Side-chain recognition between a minibinder and an Acidovorax protein

The target was the PEP-CTERM protein-sorting domain-containing protein from Acidovorax.

Target sequence: MQKHLALLALAIFVHAGAWAATYTFTGPIYASPLDYTAPCSAGTCANFSTAMRQTGHFTTNQPLPANQSSLDITPYLTSYDFNDGVTSYSMTGANTLLAKANVSTDAAGQIVDTDLVFQRWQTASHGAGDRLSYMSVNFASYFNRPCVSLSSPDICNTFADDGATSHAFAHGSGGWTSDIPAPGGAQSVPVDNPFALLLTATGLLGLALRGRRKLLLKK

Starting minibinder: MDIEFSYIDDDGDKVEIDVLDYYIEDLDDETKRITMEAYVKKNGITVFDLVQIIIKGDKIKIKFMFLDN

Modelled complex:
Amino acid sequence: MQKHLALLALAIFVHAGAWAATYTFTGPIYASPLDYTAPCSAGTCANFSTAMRQTGHFTTNQPLPANQSSLDITPYLTSYDFNDGVTSYSMTGANTLLAKANVSTDAAGQIVDTDLVFQRWQTASHGAGDRLSYMSVNFASYFNRPCVSLSSPDICNTFADDGATSHAFAHGSGGWTSDIPAPGGAQSVPVDNPFALLLTATGLLGLALRGRRKLLLKK
Amino acid sequence: MDIEFSYIDDDGDKVEIDVLDYYIEDLDDETKRITMEAYVKKNGITVFDLVQIIIKGDKIKIKFMFLDN
């Protein structure tokens, strides 16, 4: 009698435990965009402003594991759709690639850091001389440049600067949310102060860099 | 105001970094991350790069998006 109800409840819980998860990103507004307004000599002009930001989401076939450091999420991905304010990067998008897909998670499985890089080629050919849009979530950066050389098939590693280059950079990492169940309470990741303690950073960077012993160390 | 620095990499080559823009994050009580856009010069070639410096206690690591040190 009660054993049959317990078995039904267990079956329901087992089925409830293997769901797709969605992770949503909202970047800070751009701080110092370099924009190139039409008419352009080549490629696609991108008109960035300080009203724009990086946004997007990806879905997984199951919640990402907790306590991960730089996990390659490629085996988990079922979809992605990101935008830099002008250009979209989707999993089904033509000439679009996810060049880096590493994610760090906390004890609750929430995202605390990423290395996500999207490349969208503006041509069907993906080689030296071809132009692409490049979006890095971790660096809060976008640019549109011709490729000089590739590190692997379809992945540009070195970029030229020309008169059609567009560019945007934000001063901060942005934030992530997810639809995964809370493990016993609400969780938040402390948002650091993205603002210019320029003096502190300049001082630390200057001291560390003027220390010749540290600057002369090989990696 | 530009920030400039250099170091010698594992191949013995001088790497010069000219910082164009940056921001700083406190990742935790012991760890700071400086994210920057820079021109990076190595072996007479200057390219645009995205650079992160991670300072944890007395350890400093430099990560390049394109140079791949």

All structures and binding effects described here came from computation rather than measurement.

The first design carried the binder mutation Y23D, and predicted affinity decreased. On strand 2, the tyrosine had lain against target F169, A170, H171 and G172. Aspartate kept the hydrogen bond to the G172 backbone but packed against only F169 and H171, and the binder shifted. A small, charged group was probably a poor substitute for a ring covering this surface. The starting design was retained.

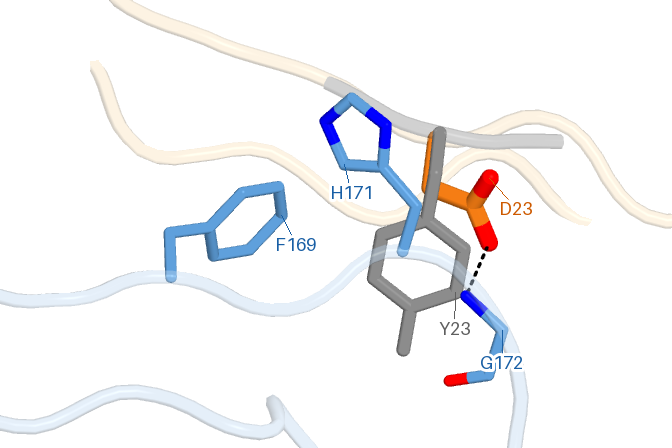
Y23D near target F169, H171 and G172, with the old binder laid onto the new pose, the old side chain gray, the new one orange and target residues blue. The close-ups each come from a single predicted structure, whose polar contacts are dashed; the text goes by what most predictions agree on, which may be fewer bonds.

The next design combined F48Y and F66Y, which together were predicted to destabilize the complex severely. Binder F48, on strand 4, had rested on target F143 and R145, and loop residue F66 on target Y134, F143 and F159. The variant could not be placed reliably. Burying hydroxyl groups in this largely aromatic patch may have been costly, though neither mutation could be blamed individually. Both were dropped.

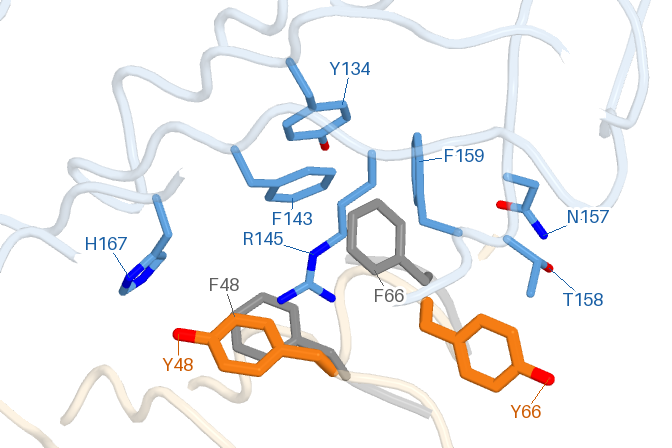
F48Y and F66Y laid onto the earlier design's pose, near target Y134, F143, R145 and F159.

With E37M, on strand 3, computed binding went up. Glutamate had hydrogen-bonded to target H167 and touched F169; methionine packed against both rings in a shifted pose. A flexible, nonpolar chain plausibly suited these neighbors better than a carboxylate, which is costly to remove from water. This became the best design so far.

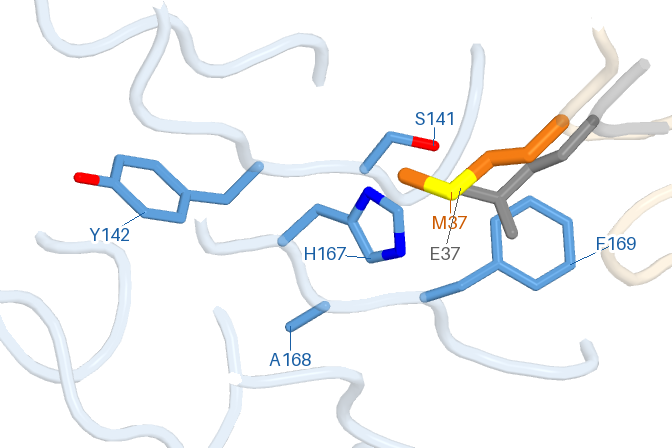
E37M beside target S141, H167 and F169.

Adding V47I, on strand 4, was predicted to be advantageous. Valine had packed against target T158, whereas the larger isoleucine only grazed it, so the contacts did not explain the gain. The mutation was carried forward with E37M.

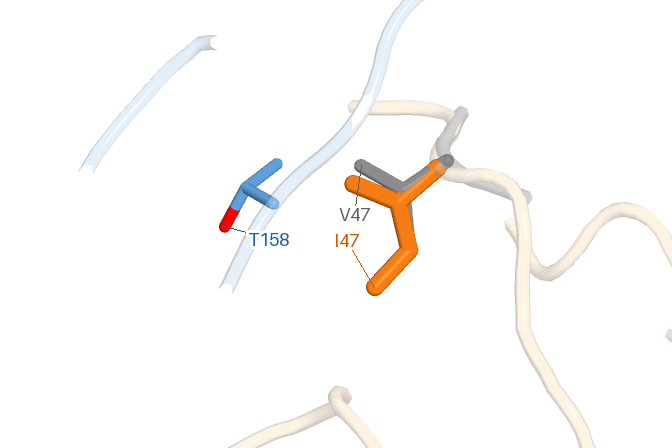
V47I beside target T158.

The Y39F design showed a large decrease in predicted affinity. This strand 3 tyrosine had leaned on target D161 and formed a hydrogen bond with it. Phenylalanine made no lasting contact, the binder moved, and the salt bridge from binder R33 to target D113 disappeared. Since the mutation removed only a hydroxyl, its hydrogen bond probably helped to position the binder. Y39 was kept.

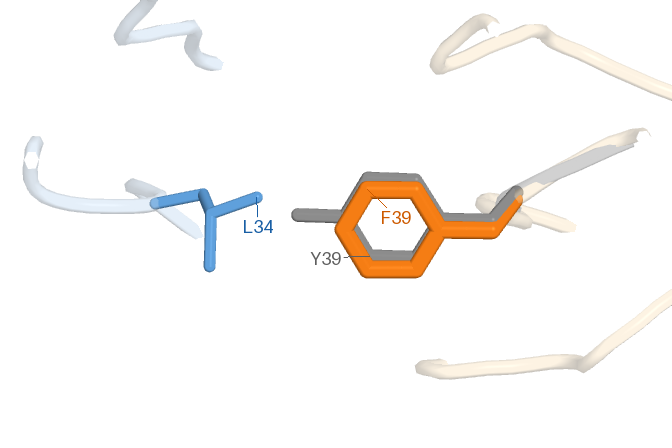
Y39F with target L34, the old binder laid onto the new pose.

At the binder's C-terminus, N69Y was predicted to be highly damaging. The backbone of N69 had hydrogen-bonded to target N157, but tyrosine found no stable partner. The pose changed, again separating binder R33 from target D113. The bulky ring may have kept the chain end from settling against the target, and the mutation was discarded.

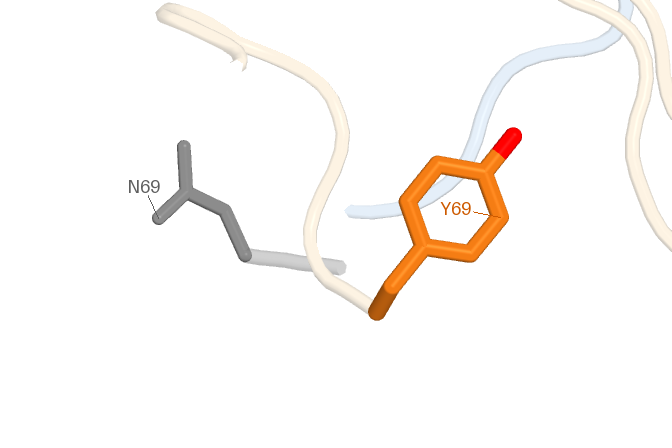
N69Y, with the old binder laid onto the new pose.

K61T, on strand 5, left computed binding essentially unchanged. Neither lysine nor threonine engaged the target consistently, which fitted the indifference to losing a charge here. The best design so far kept K61.

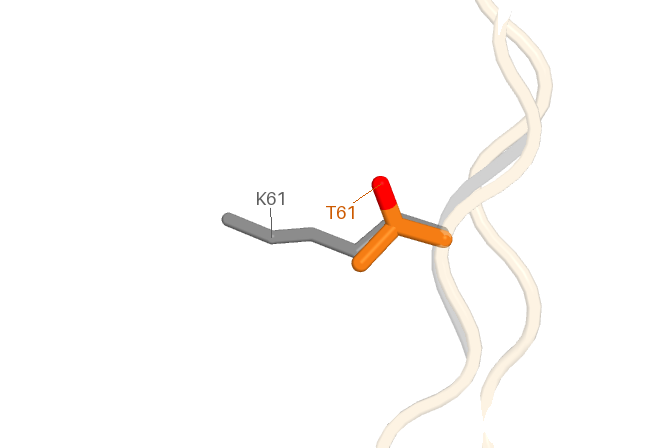
K61T, with no target residue near enough to be drawn.

When D21T and F48M were introduced together, computed binding went down. On strand 2, threonine preserved aspartate's hydrogen bond to target H171 but lost the one to S32. Methionine stayed on target F143, traded packing against R145 for H167, and used its backbone to hydrogen-bond to R145 and D161. In the shifted pose, binder Y39 let go of target D161. These losses may have outweighed the new contacts, although the mutations' separate effects were unknown. Neither was kept.

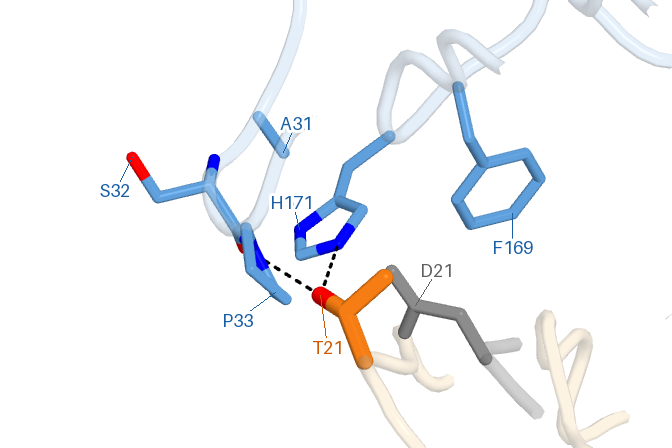
D21T near target S32, F169 and H171.

Pairing Y23W with T35R was predicted to stabilize the complex. Tryptophan gave up tyrosine's hydrogen bond to the target G172 backbone but spread over F139, A140 and A170 as well as F169, H171 and G172. On strand 3, threonine had touched target F139 and F169; arginine lay along N138 and F139 and hydrogen-bonded to the N138 backbone. The backbone of binder Y22 also gained a hydrogen bond to target H171. Broader coverage of this surface was a likely benefit, but the credit belonged to the pair. Both mutations joined the best design so far.

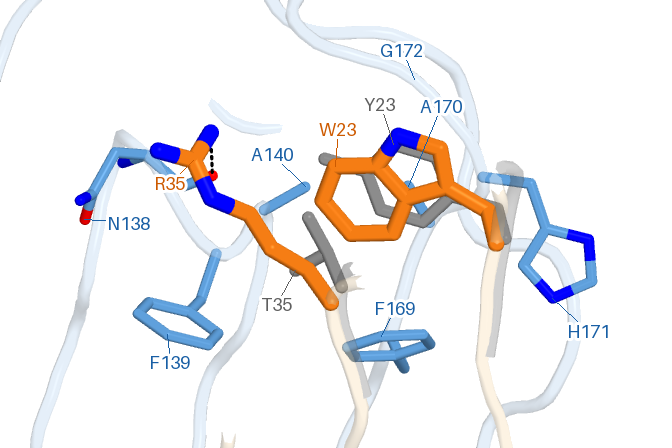
Y23W and T35R among target N138, F139, A140, F169 and H171.

Predicted affinity decreased in the design carrying Y39E and F66T. Glutamate put a negative charge next to target D161, where tyrosine had offered a hydrogen bond. Threonine still touched target Y134 and F159 and hydrogen-bonded to the N157 backbone, but did not reach F143. Charge repulsion, lost aromatic packing or both could have been responsible, and the pair was set aside.

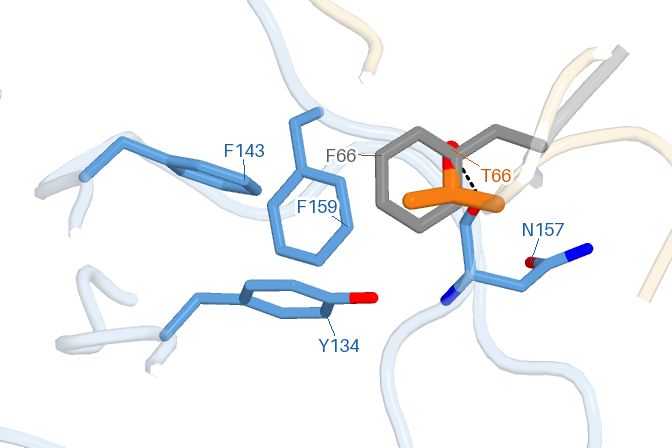
F66T near target Y134, F143, N157 and F159.

M37W was predicted to destabilize the complex. Tryptophan retained methionine's contacts with target S141, H167 and F169 and added A168. However, the hydrogen bonds from binder D21 to target S32 and from binder Y22 to target H171 were lost, suggesting that the rigid ring was accommodated at the expense of the neighboring strand. Methionine stayed.

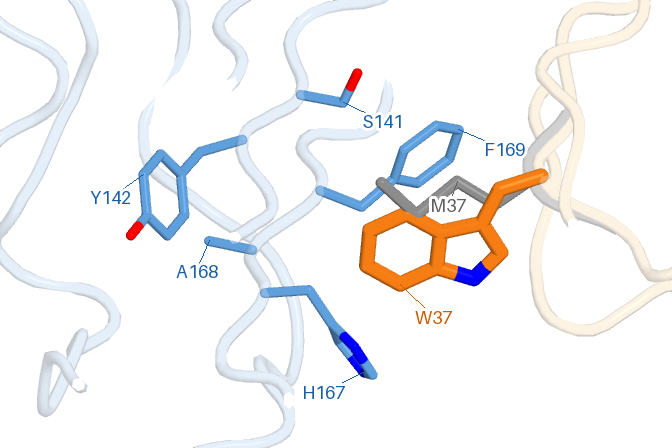
M37W beside target S141, H167, A168 and F169.

Computed binding went down sharply with R35N. Arginine's contacts with target N138 and F139 vanished, and asparagine merely brushed F169. The binder shifted, and its M37 came away from target S141. A short, polar amide apparently could not supply the nonpolar surface that arginine's long chain had laid against F139. R35 was retained.

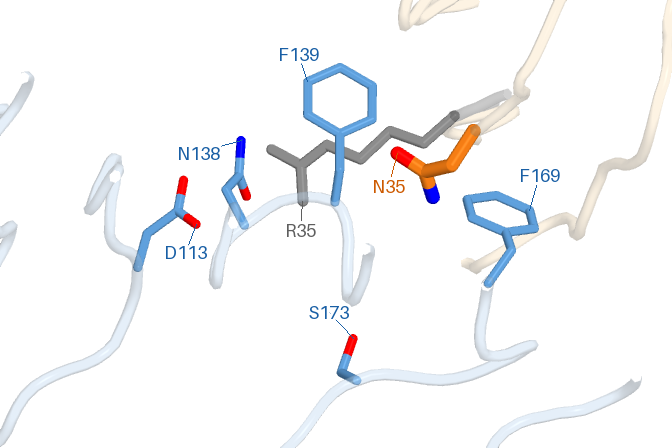
R35N near target N138, F139 and F169.

The combination of R35Y and M65R was predicted to be tolerated, with no clear gain or loss. Tyrosine packed against target N138 and F139 without arginine's hydrogen bond. In the binder's loop, M65 had touched target K100 and F139; arginine instead formed a salt bridge with target D115 while approaching the positive charge of K100. Favorable and unfavorable effects may have cancelled, and neither mutation was adopted.

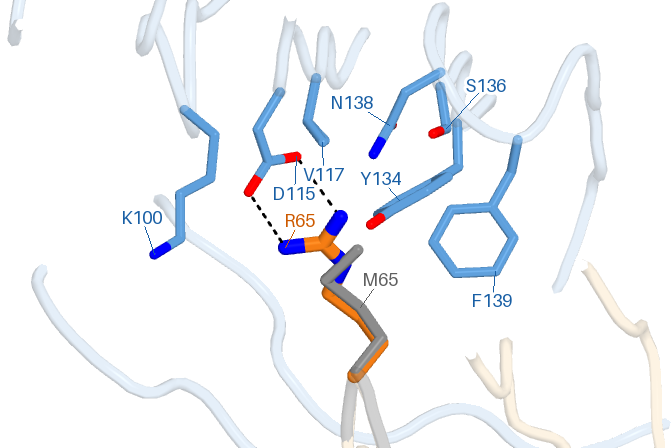
M65R near target K100, D115 and F139.

E4K, a charge reversal on strand 1, left predicted affinity about the same. The position made no persistent target contact with either side chain, and the best design so far was unchanged.

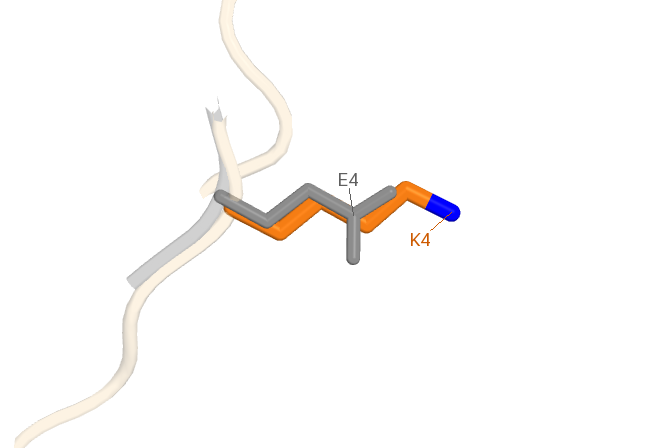
E4K, with no target residue near enough to be drawn.

In the R35V design, computed binding held roughly level. Valine packed against target F139 and F169, while binder R33 took over the hydrogen bond to the target N138 backbone and left its salt bridge with D113. Set beside the asparagine result, this suggested that covering F139 mattered more than having a positive charge at position 35. The mutation was not carried forward.

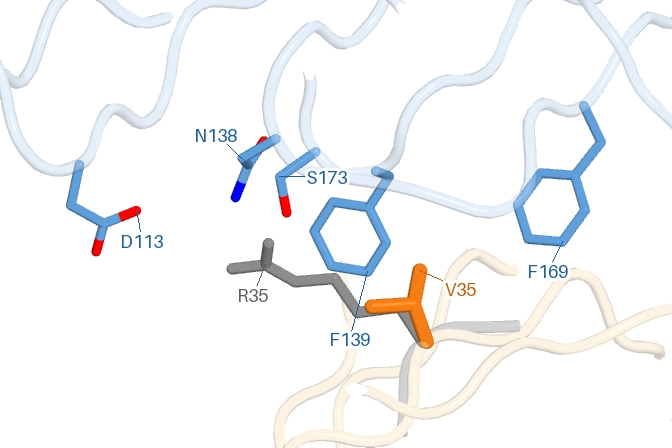
R35V near target D113, N138, F139 and F169.

M37F was predicted to be damaging. Like tryptophan, phenylalanine added target A168 to the contacts with S141, H167 and F169, but this time binder Q52 lost touch with target F139. Both aromatic replacements thus reached more of the target yet fared worse, perhaps because a ring could not adapt to the site as methionine did. M37 remained.

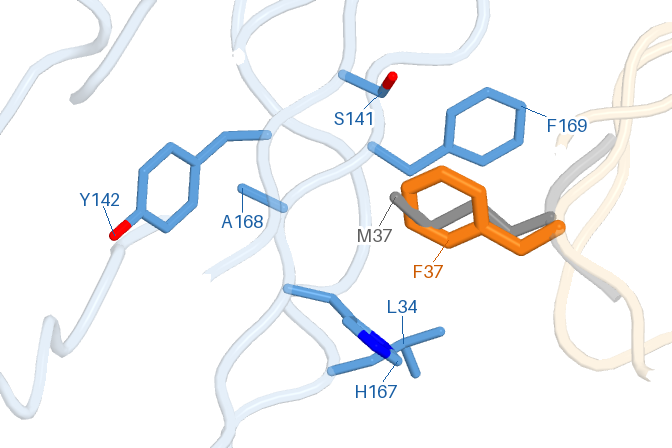
M37F beside target S141, H167, A168 and F169.

With M37K, predicted affinity decreased steeply. No reliable bound arrangement emerged, so lysine's contacts could not be assessed. Lysine is long and flexible like methionine, which pointed to its charge as the likely liability against target S141, H167 and F169, in keeping with the earlier gain on replacing glutamate. The mutation was rejected.

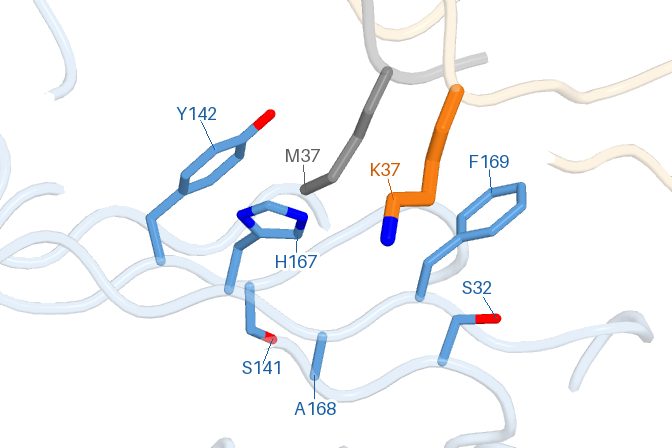
M37K with target S141, H167 and F169.

The best design overall carried Y23W, T35R, E37M and V47I. Its computed binding was far better than that of the starting design, and its interface was predicted with confidence.

Final minibinder: MDIEFSYIDDDGDKVEIDVLDYWIEDLDDETKRIRMMAYVKKNGITIFDLVQIIIKGDKIKIKFMFLDN

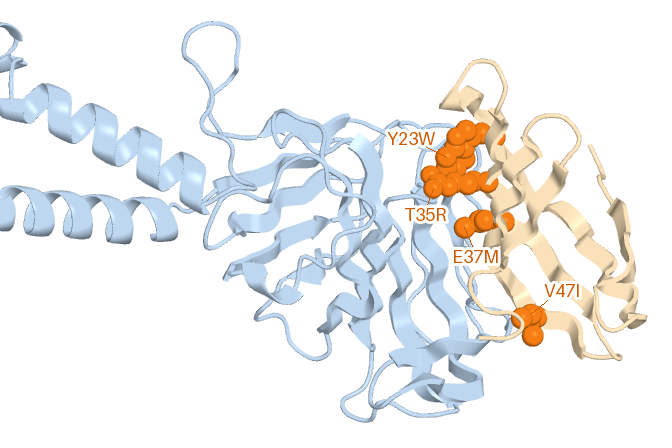
The whole final complex, with the target pale blue, the binder pale orange and side chains that differ from the start as orange spheres.

Taken together, the predictions favored a binder that covered the target's aromatic residues with well-fitted nonpolar surface. Around target F139 and F169, this meant a large aromatic at binder position 23 and a side chain at 35 able to pack against F139, with arginine and valine serving about equally. At binder position 37, flexible, uncharged methionine outperformed both charges and both rings tried. Phenylalanines at 48 and 66 covered the patch around target F143 and F159, although they were only ever replaced in paired mutations. Isoleucine was preferred to valine at 47 for reasons the contacts did not reveal.

The predictions also favored preserving the surrounding hydrogen bonds, most clearly from binder Y39 to target D161, and probably from the binder N69 backbone to target N157 and from binder D21 to target S32 and H171. Binder positions 4 and 61 were indifferent to the mutations tried. The choices to avoid were aspartate at 23, asparagine at 35, charge or aromatic bulk at 37, loss of the tyrosine hydroxyl at 39, tyrosines at both 48 and 66, and tyrosine at the C-terminus.